# Design review: a minibinder for an archaeal dephospho-CoA kinase

The target is GTP-dependent dephospho-CoA kinase from a Candidatus Bathyarchaeota archaeon, possibly just one domain of it: MKIIYAITPELRKTLKTPFGILLCGTFPESMKKFATIVEERKPPKIVTVGDTVTRNLHRHGISPQLSITDNRSMRKPIRPTIYPVDKIVKVKNPQGTITEEAAKAVHEAILKSEKVQIRVDGEEDLLTIIAVLNSPEKTLVVYGQPYEGMVVVEVTAEKKAEASRILEAMKVRKPK

The starting design is a 78-residue minibinder: SKAIKRKLYEEIFIVLMDMFDVLEELLKKGHPDAEAIKKYLEDAADKYQEMAKLSEEALKEKLEAFKKMLEIMKKLAQ

Predicted structure:
Amino acid sequence: MKIIYAITPELRKTLKTPFGILLCGTFPESMKKFATIVEERKPPKIVTVGDTVTRNLHRHGISPQLSITDNRSMRKPIRPTIYPVDKIVKVKNPQGTITEEAAKAVHEAILKSEKVQIRVDGEEDLLTIIAVLNSPEKTLVVYGQPYEGMVVVEVTAEKKAEASRILEAMKVRKPK
Amino acid sequence: SKAIKRKLYEEIFIVLMDMFDVLEELLKKGHPDAEAIKKYLEDAADKYQEMAKLSEEALKEKLEAFKKMLEIMKKLAQ
């Protein structure tokens, strides 16, 4: 396991701001708004980060091409982390980090036409940045904002540049 | 066809999630059948990914069996 990026306390404060458009409200309300965005924008791919947004999209008939989930993030222990996908890839990604294997798995999954679930042993939320950097323009990357709703990031050249700057600030100087 | 099998596979996912929602209600009420139903659903969830390899006919049979179980569970929760 090789850690290639690590968050700093200063960058953690910066990343508390939503990286895209915040769709506020209950999950039914935010999903209705999201469905409208999908119909209008017709994104080439949809990527989800987190179990809640992944489940909600599937219940609304929207099947993401890539789902990045945590095996241990279920708040309801009786609910399994299963989804109708073609392939499951497991990676280790400790809290506050991005590992080489996790970044590579995200990059490779985005290139495929298959529907992929990446199951993360650790924390998946920083992989949002990798997904934005590596996805084709107009892709929608979706993640949950605790207590506020869901965040929708449309991948643009500007967002890729922003993701790249964040990753450069997170770069581990002497990887171990 | 492959498109039909994909739709059946996804529909099974939705029915399974609906059954887990009803199971949560049965557990909260302390229904005597809740633990047996929990084991049934956990086994079904463990096997879900392998169901993608089933024939169209087998997927349809699974879907119908799960739908019948969901209706039984809904009546138990009333």

The site centers on a long target loop from Pro77 to Asp86. Around it lie a helix carrying Arg55, His58 and Arg59, a strand carrying Ile88, and the loop residues Ser63 and Lys115. The binder lays its first helix across both the long loop and the target helix, while its second helix meets the loop and Ile88.

All structures and binding changes here are computed, and none is measured in the lab. Each mutant is built on the current lead, initially the starting design, and compared with it.

## The second helix against the long loop

Q49I replaces the binder's Gln49, which hydrogen-bonds to the backbone of target Tyr83 and rests against Ile88. Relative to the current lead, the edit is predicted to weaken the association. Isoleucine touches target Ile82 and Ile88, but its side chain cannot form a hydrogen bond, and the added nonpolar contact apparently does not make up for that.

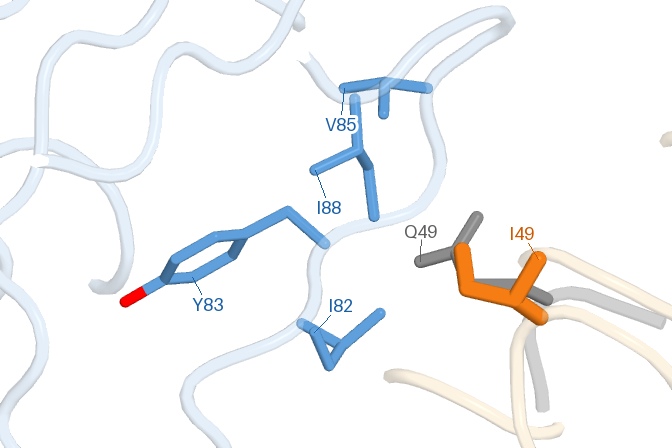
Q49I, with the old side chain in gray, the new one in orange and target residues Ile82, Tyr83, Val85 and Ile88 in blue. Each close-up shows one of several predicted models, with close polar atoms joined by dashes; the text goes by what most predictions agree on, which may be fewer bonds.

Y48W enlarges the neighboring Tyr48, which lies against target Ile82 and Pro84. Predicted affinity turns out about the same, so the edit is not kept. Tryptophan retains both contacts and adds a hydrogen bond to the Ile82 backbone. Elsewhere, the binder gains contact with target Arg79, but its Glu24 and Leu27 no longer pack against Ile78 and its Met17 loses a backbone hydrogen bond to Arg59. These changes may cancel out.

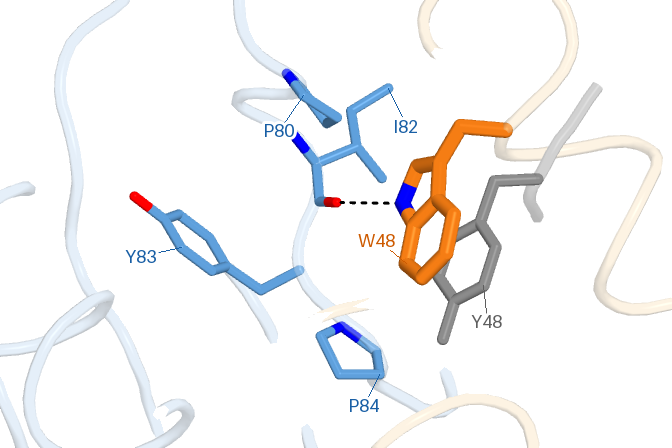
Y48W beside target Pro80, Ile82, Tyr83 and Pro84.

Y48T puts a small, branched side chain in place of the same ring over target Ile82 and Pro84. Modelled binding worsens. Threonine makes no consistent contact with the target, which suggests that this position needs enough bulk to reach the loop.

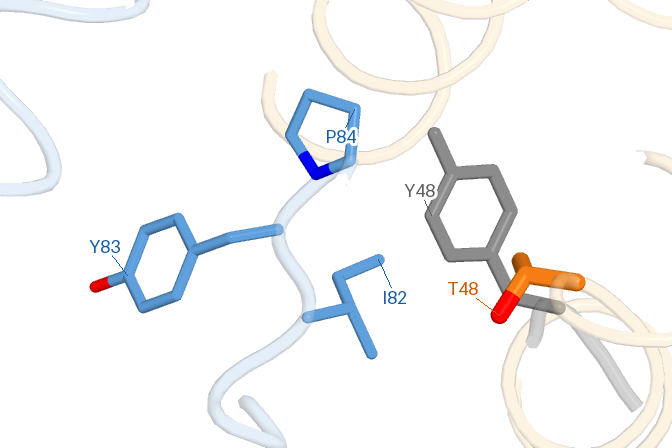
Y48T with target Ile82, Tyr83 and Pro84.

A45L changes the binder's Ala45, whose methyl group meets target Pro80. The complex is predicted to show impaired binding. Leucine still touches Pro80, but the binder loses contacts from Leu27 to target Ile78 and from Tyr48 to Ile82, along with the Met17 hydrogen bond. The larger side chain probably nudges the binder away from the loop.

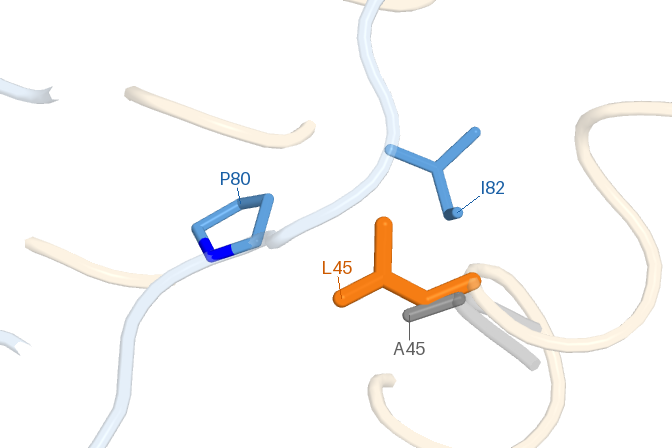
A45L next to target Pro80 and Ile82.

## Around Pro84 and the target helix

E10K reverses the charge of Glu10 on the binder's first helix, which touches target Pro84 and forms a salt bridge with Lys115. Computed binding is roughly steady, and the lead stays as it is. Lysine keeps the Pro84 contact but brings a like charge near Lys115, and the binder's Arg6 loses its salt bridge to target Asp86. These ion pairs seem to contribute little, perhaps because water screens them.

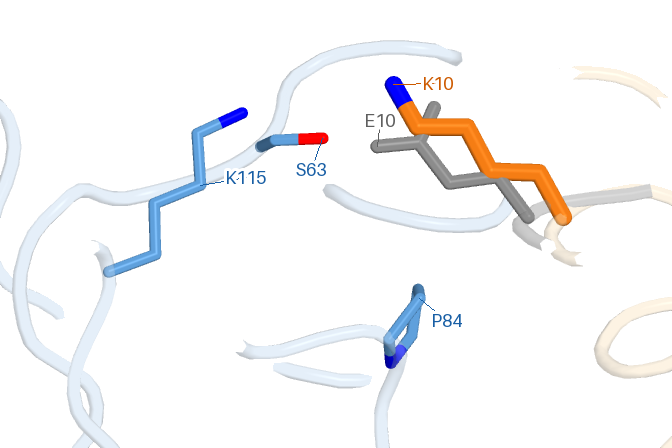
E10K among target Ser63, Pro84 and Lys115.

F13I exchanges the binder's Phe13, which sits among target His58, Ile82, Tyr83 and Pro84, for an aliphatic residue. The model has this mutant associating more weakly than the current lead. Isoleucine keeps the loop contacts but falls short of His58. Neighboring binder residues pick up contacts, while Tyr48 loses target Pro84 and Met17 loses its hydrogen bond. A broad ring probably spans the gap between target helix and loop better than a short, branched chain.

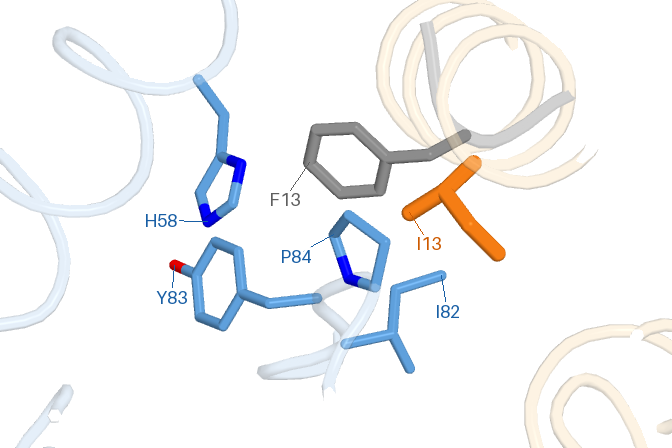
F13I with target His58, Ile82, Tyr83 and Pro84.

I14P alters the binder's Ile14, which leans on target Arg59. Affinity is predicted to come out lower. Proline only grazes Arg59, and because it lacks a backbone amide hydrogen, it may also distort the helix that carries most of the binder's interface.

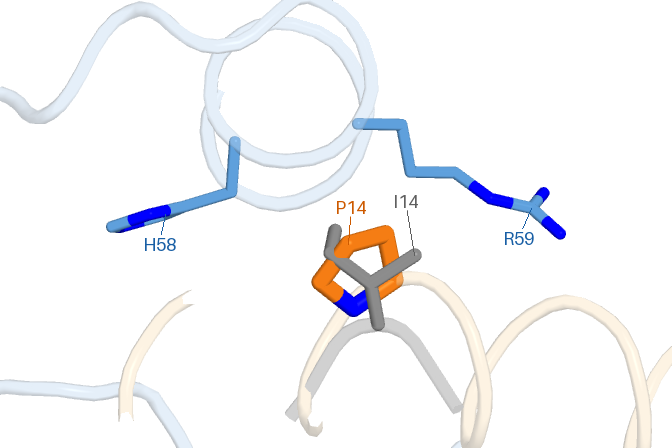
I14P facing target His58 and Arg59.

Y48F removes the hydroxyl from the binder's Tyr48, the ring against target Ile82 and Pro84. Predicted binding holds, and tyrosine stays in the lead. Phenylalanine keeps both contacts and also touches target Tyr83. Together with the tryptophan and threonine mutants, this suggests that the ring matters and the hydroxyl is dispensable.

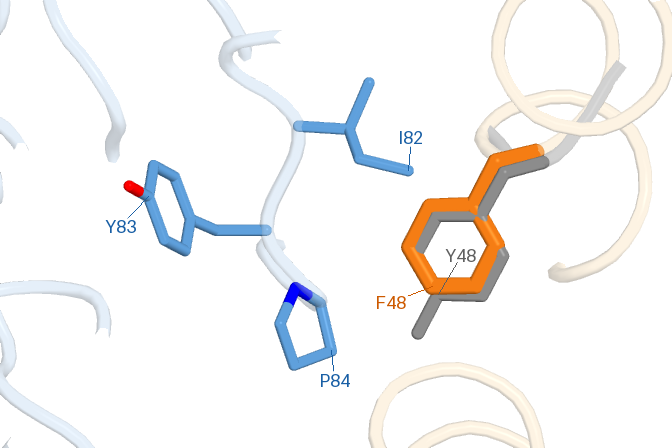
Y48F against target Ile82, Tyr83 and Pro84.

R6F replaces the binder's Arg6, the salt-bridge partner of target Asp86. The modelled complex shows essentially unchanged binding, so the edit is set aside. Phenylalanine settles against target Pro84 and Lys115, and the binder's Glu10 gains a hydrogen bond to Ser63. Either these contacts replace the salt bridge, or it is worth little, as E10K also suggests.

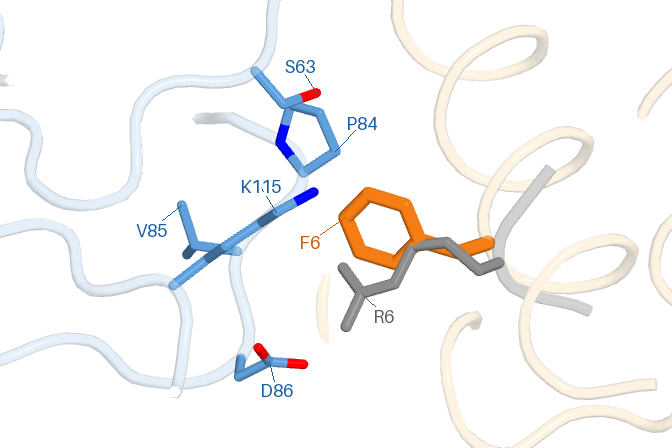
R6F near target Ser63, Pro84, Val85, Asp86 and Lys115.

## Ile78 and the target's arginines

L23A trims the binder's Leu23, which contacts target Ile78. Binding is predicted to stay level, and the edit is not carried forward. Alanine hardly reaches Ile78, but the binder's Lys38 now touches it and Phe20 gains contact with target Arg79, so nearby residues may compensate. The Met17 hydrogen bond disappears here too, so its loss alone is a poor explanation for the weaker mutants.

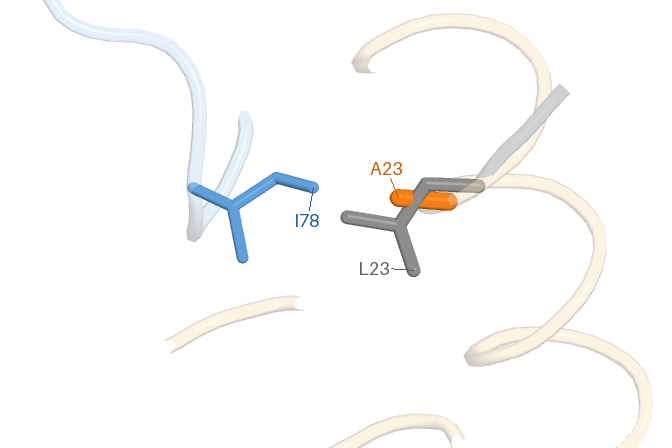
L23A opposite target Ile78.

D21Y replaces the binder's Asp21, which forms salt bridges with target Arg59 and Arg79. The edit weakens the predicted association relative to the current lead. Tyrosine lies against both arginines, and the Met17 hydrogen bond is lost. A neutral ring is probably a poor substitute for a carboxylate between these positive charges.

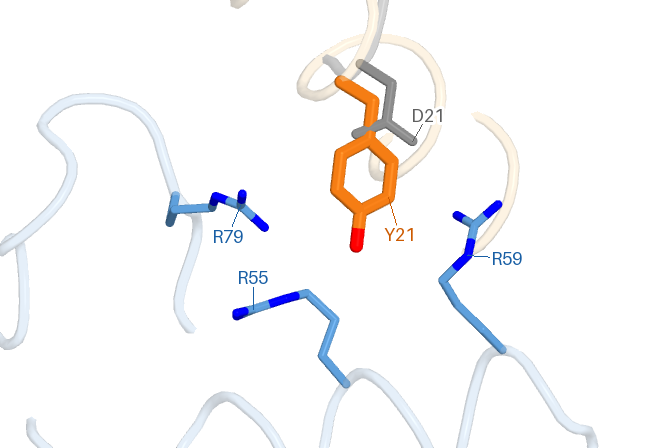
D21Y with target Arg55, Arg59 and Arg79.

## The loop at Pro84

Y9W enlarges the binder's Tyr9, which rests on target Pro84. Computed affinity turns out higher, and this mutant becomes the current lead. Tryptophan keeps Pro84 and extends to Val85. Aromatic faces pack well against proline rings, and the wider indole likely covers more of this nonpolar stretch of loop.

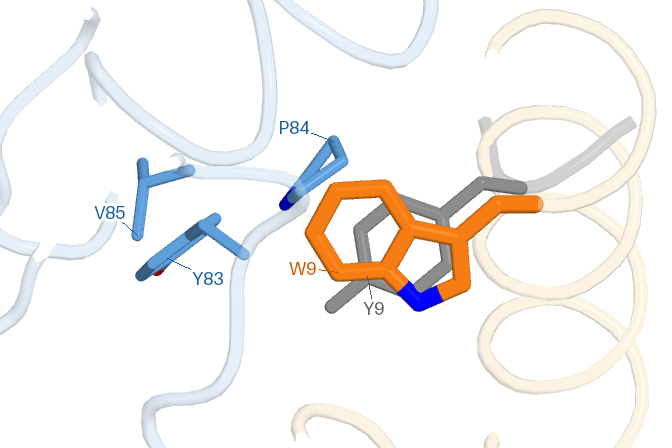
Y9W beside target Tyr83, Pro84 and Val85.

## Along the long loop from Arg79 to Ile88

D21S, made on the lead that now carries Trp9, replaces the aspartate bridging target Arg59 and Arg79 with a small polar residue. Binding worsens in the prediction. Serine only brushes Arg79, and the salt bridges and Met17 hydrogen bond are gone. Since both a large and a small neutral residue fare worse, the missing charge is the likeliest cause.

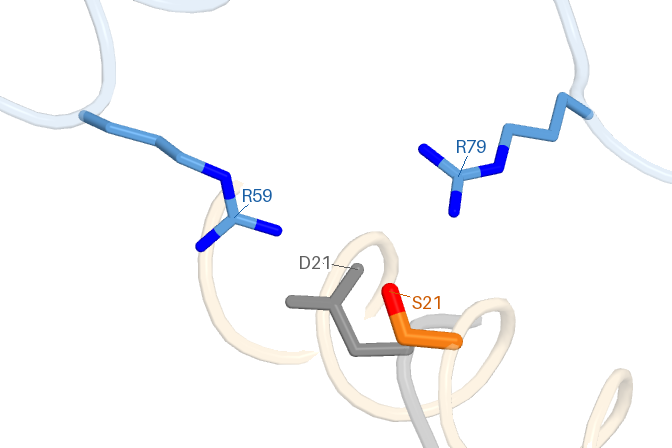
D21S with target Arg59 and Arg79.

Q49E turns the amide of the binder's Gln49, which bonds to the target Tyr83 backbone and touches Ile88, into a carboxylate. The complex shows impaired binding in the model. Glutamate loses that hydrogen bond and makes only faint contact with Ile88, and Met17 again loses its bond to target Arg59. Glutamate has glutamine's shape but cannot normally donate a hydrogen bond, which suggests that the loop needs a donor here.

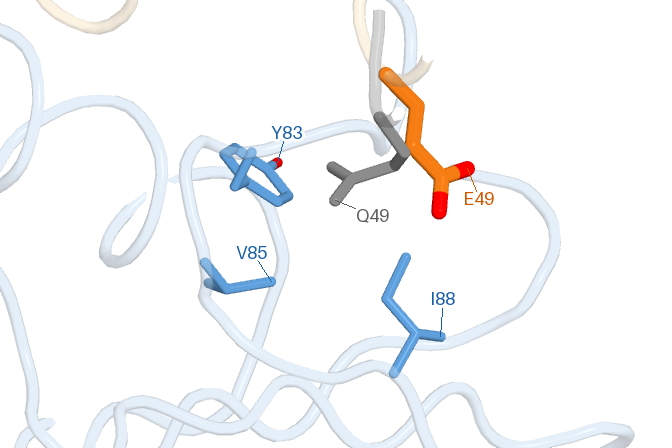
Q49E near target Tyr83, Val85 and Ile88.

Y48F is now tried alongside Trp9, again changing the ring that meets target Ile82 and Pro84. Predicted binding is steady, and the lead keeps Tyr48. As before, phenylalanine preserves those contacts and adds target Tyr83, so the hydroxyl looks unimportant in this background as well.

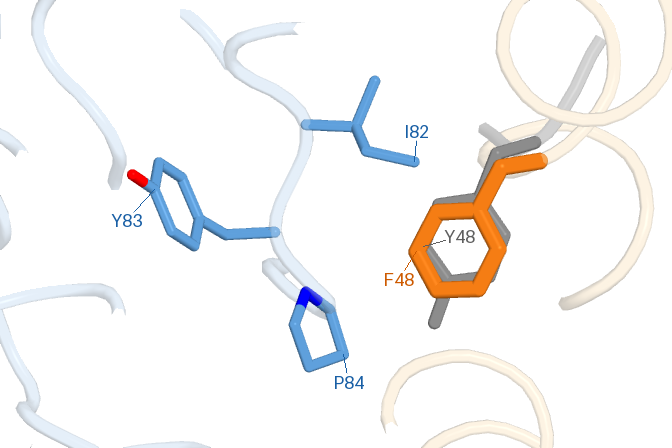
Y48F with target Ile82, Tyr83 and Pro84.

E24W replaces the binder's Glu24, which touches target Ile78 and pairs with Arg79. The edit does not appreciably alter the modelled association and is not kept. Tryptophan gives up both contacts for one with target Pro77, and the binder's Ala45 loses Pro80. The contacts do not fully explain the even result, but this salt bridge appears more expendable than those of Asp21.

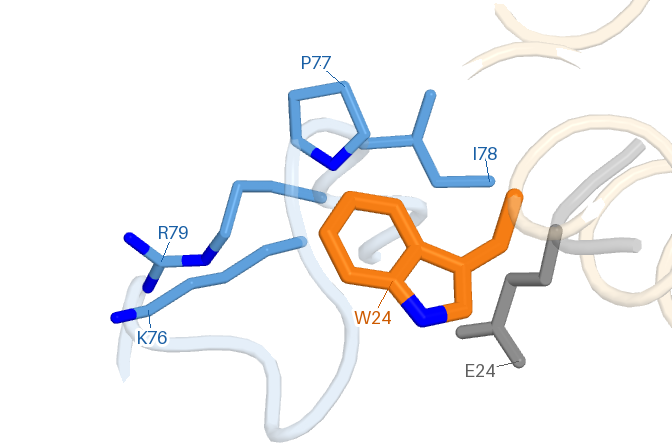
E24W beside target Lys76, Pro77, Ile78 and Arg79.

Q49I is repeated in the Trp9 background, where the binder's Gln49 still bonds to the target Tyr83 backbone and contacts Ile88. Expected affinity turns out lower. Isoleucine touches only Ile88, while the binder's Tyr48 gains target Tyr83 and its Met17 loses Arg55. Every substitution tried at position 49 removes the bond to the loop backbone, making that the most plausible shared cause.

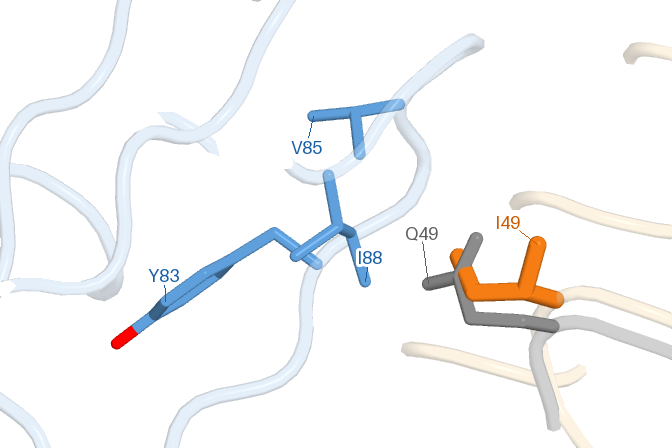
Q49I with target Tyr83, Val85 and Ile88.

## Between the target helix and the loop

F13W enlarges the binder's Phe13, which in the current lead touches target His58, Tyr83 and Pro84. Predicted binding improves by a wide margin, and the edit is kept. Tryptophan retains those contacts, adds target Arg55, Arg59 and Ile82, and hydrogen-bonds to the Ile82 backbone, while the binder's Met17 gives up Arg55. The indole probably fills the space between helix and loop more completely, with its NH anchoring it to the loop. This fits the weaker prediction for the smaller isoleucine.

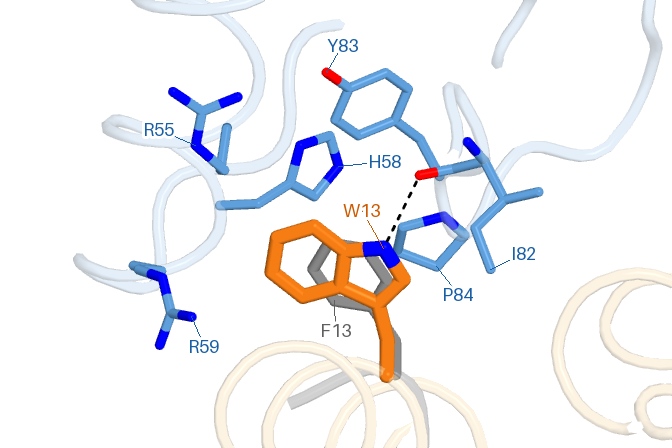
F13W among target Arg55, His58, Arg59, Ile82, Tyr83 and Pro84.

## The resulting design

The best design overall carries Y9W and F13W. It is predicted to bind far better than the starting design, with a confidently modelled interface.

Its sequence is: SKAIKRKLWEEIWIVLMDMFDVLEELLKKGHPDAEAIKKYLEDAADKYQEMAKLSEEALKEKLEAFKKMLEIMKKLAQ

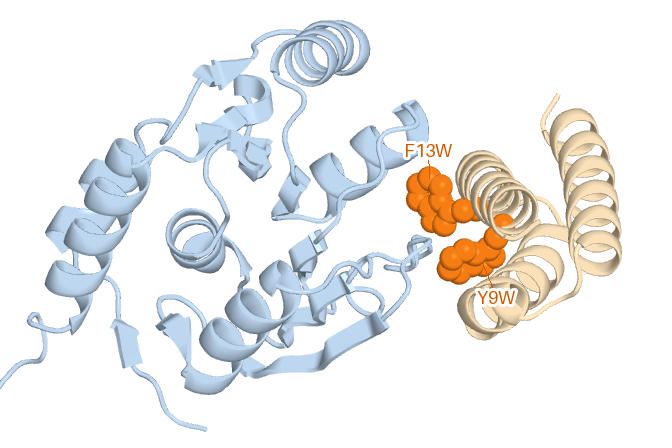
The whole final complex, with the target in pale blue, the binder in pale orange and the changed side chains, Trp9 and Trp13, as orange spheres.

## What the predictions favor

Above all, the predictions favor tryptophan at binder position 13, packed between the target helix and loop and bonded to the Ile82 backbone. They also favor tryptophan at position 9, covering target Pro84 and Val85. Position 48 calls for an aromatic ring against target Ile82 and Pro84, with tyrosine, phenylalanine and tryptophan performing similarly. The polar residues worth preserving are the binder's Asp21, between target Arg59 and Arg79, and its Gln49, bonded to the Tyr83 backbone.

Binder positions 6, 10, 23 and 24 each tolerate the one substitution tried, without predicted gain. The predictions argue against smaller side chains at 13 or 48, neutral ones at 21, and ones that cannot donate a hydrogen bond at 49. They also disfavor proline in place of Ile14, and leucine at 45, where the approach to target Pro80 seems to suit a small residue.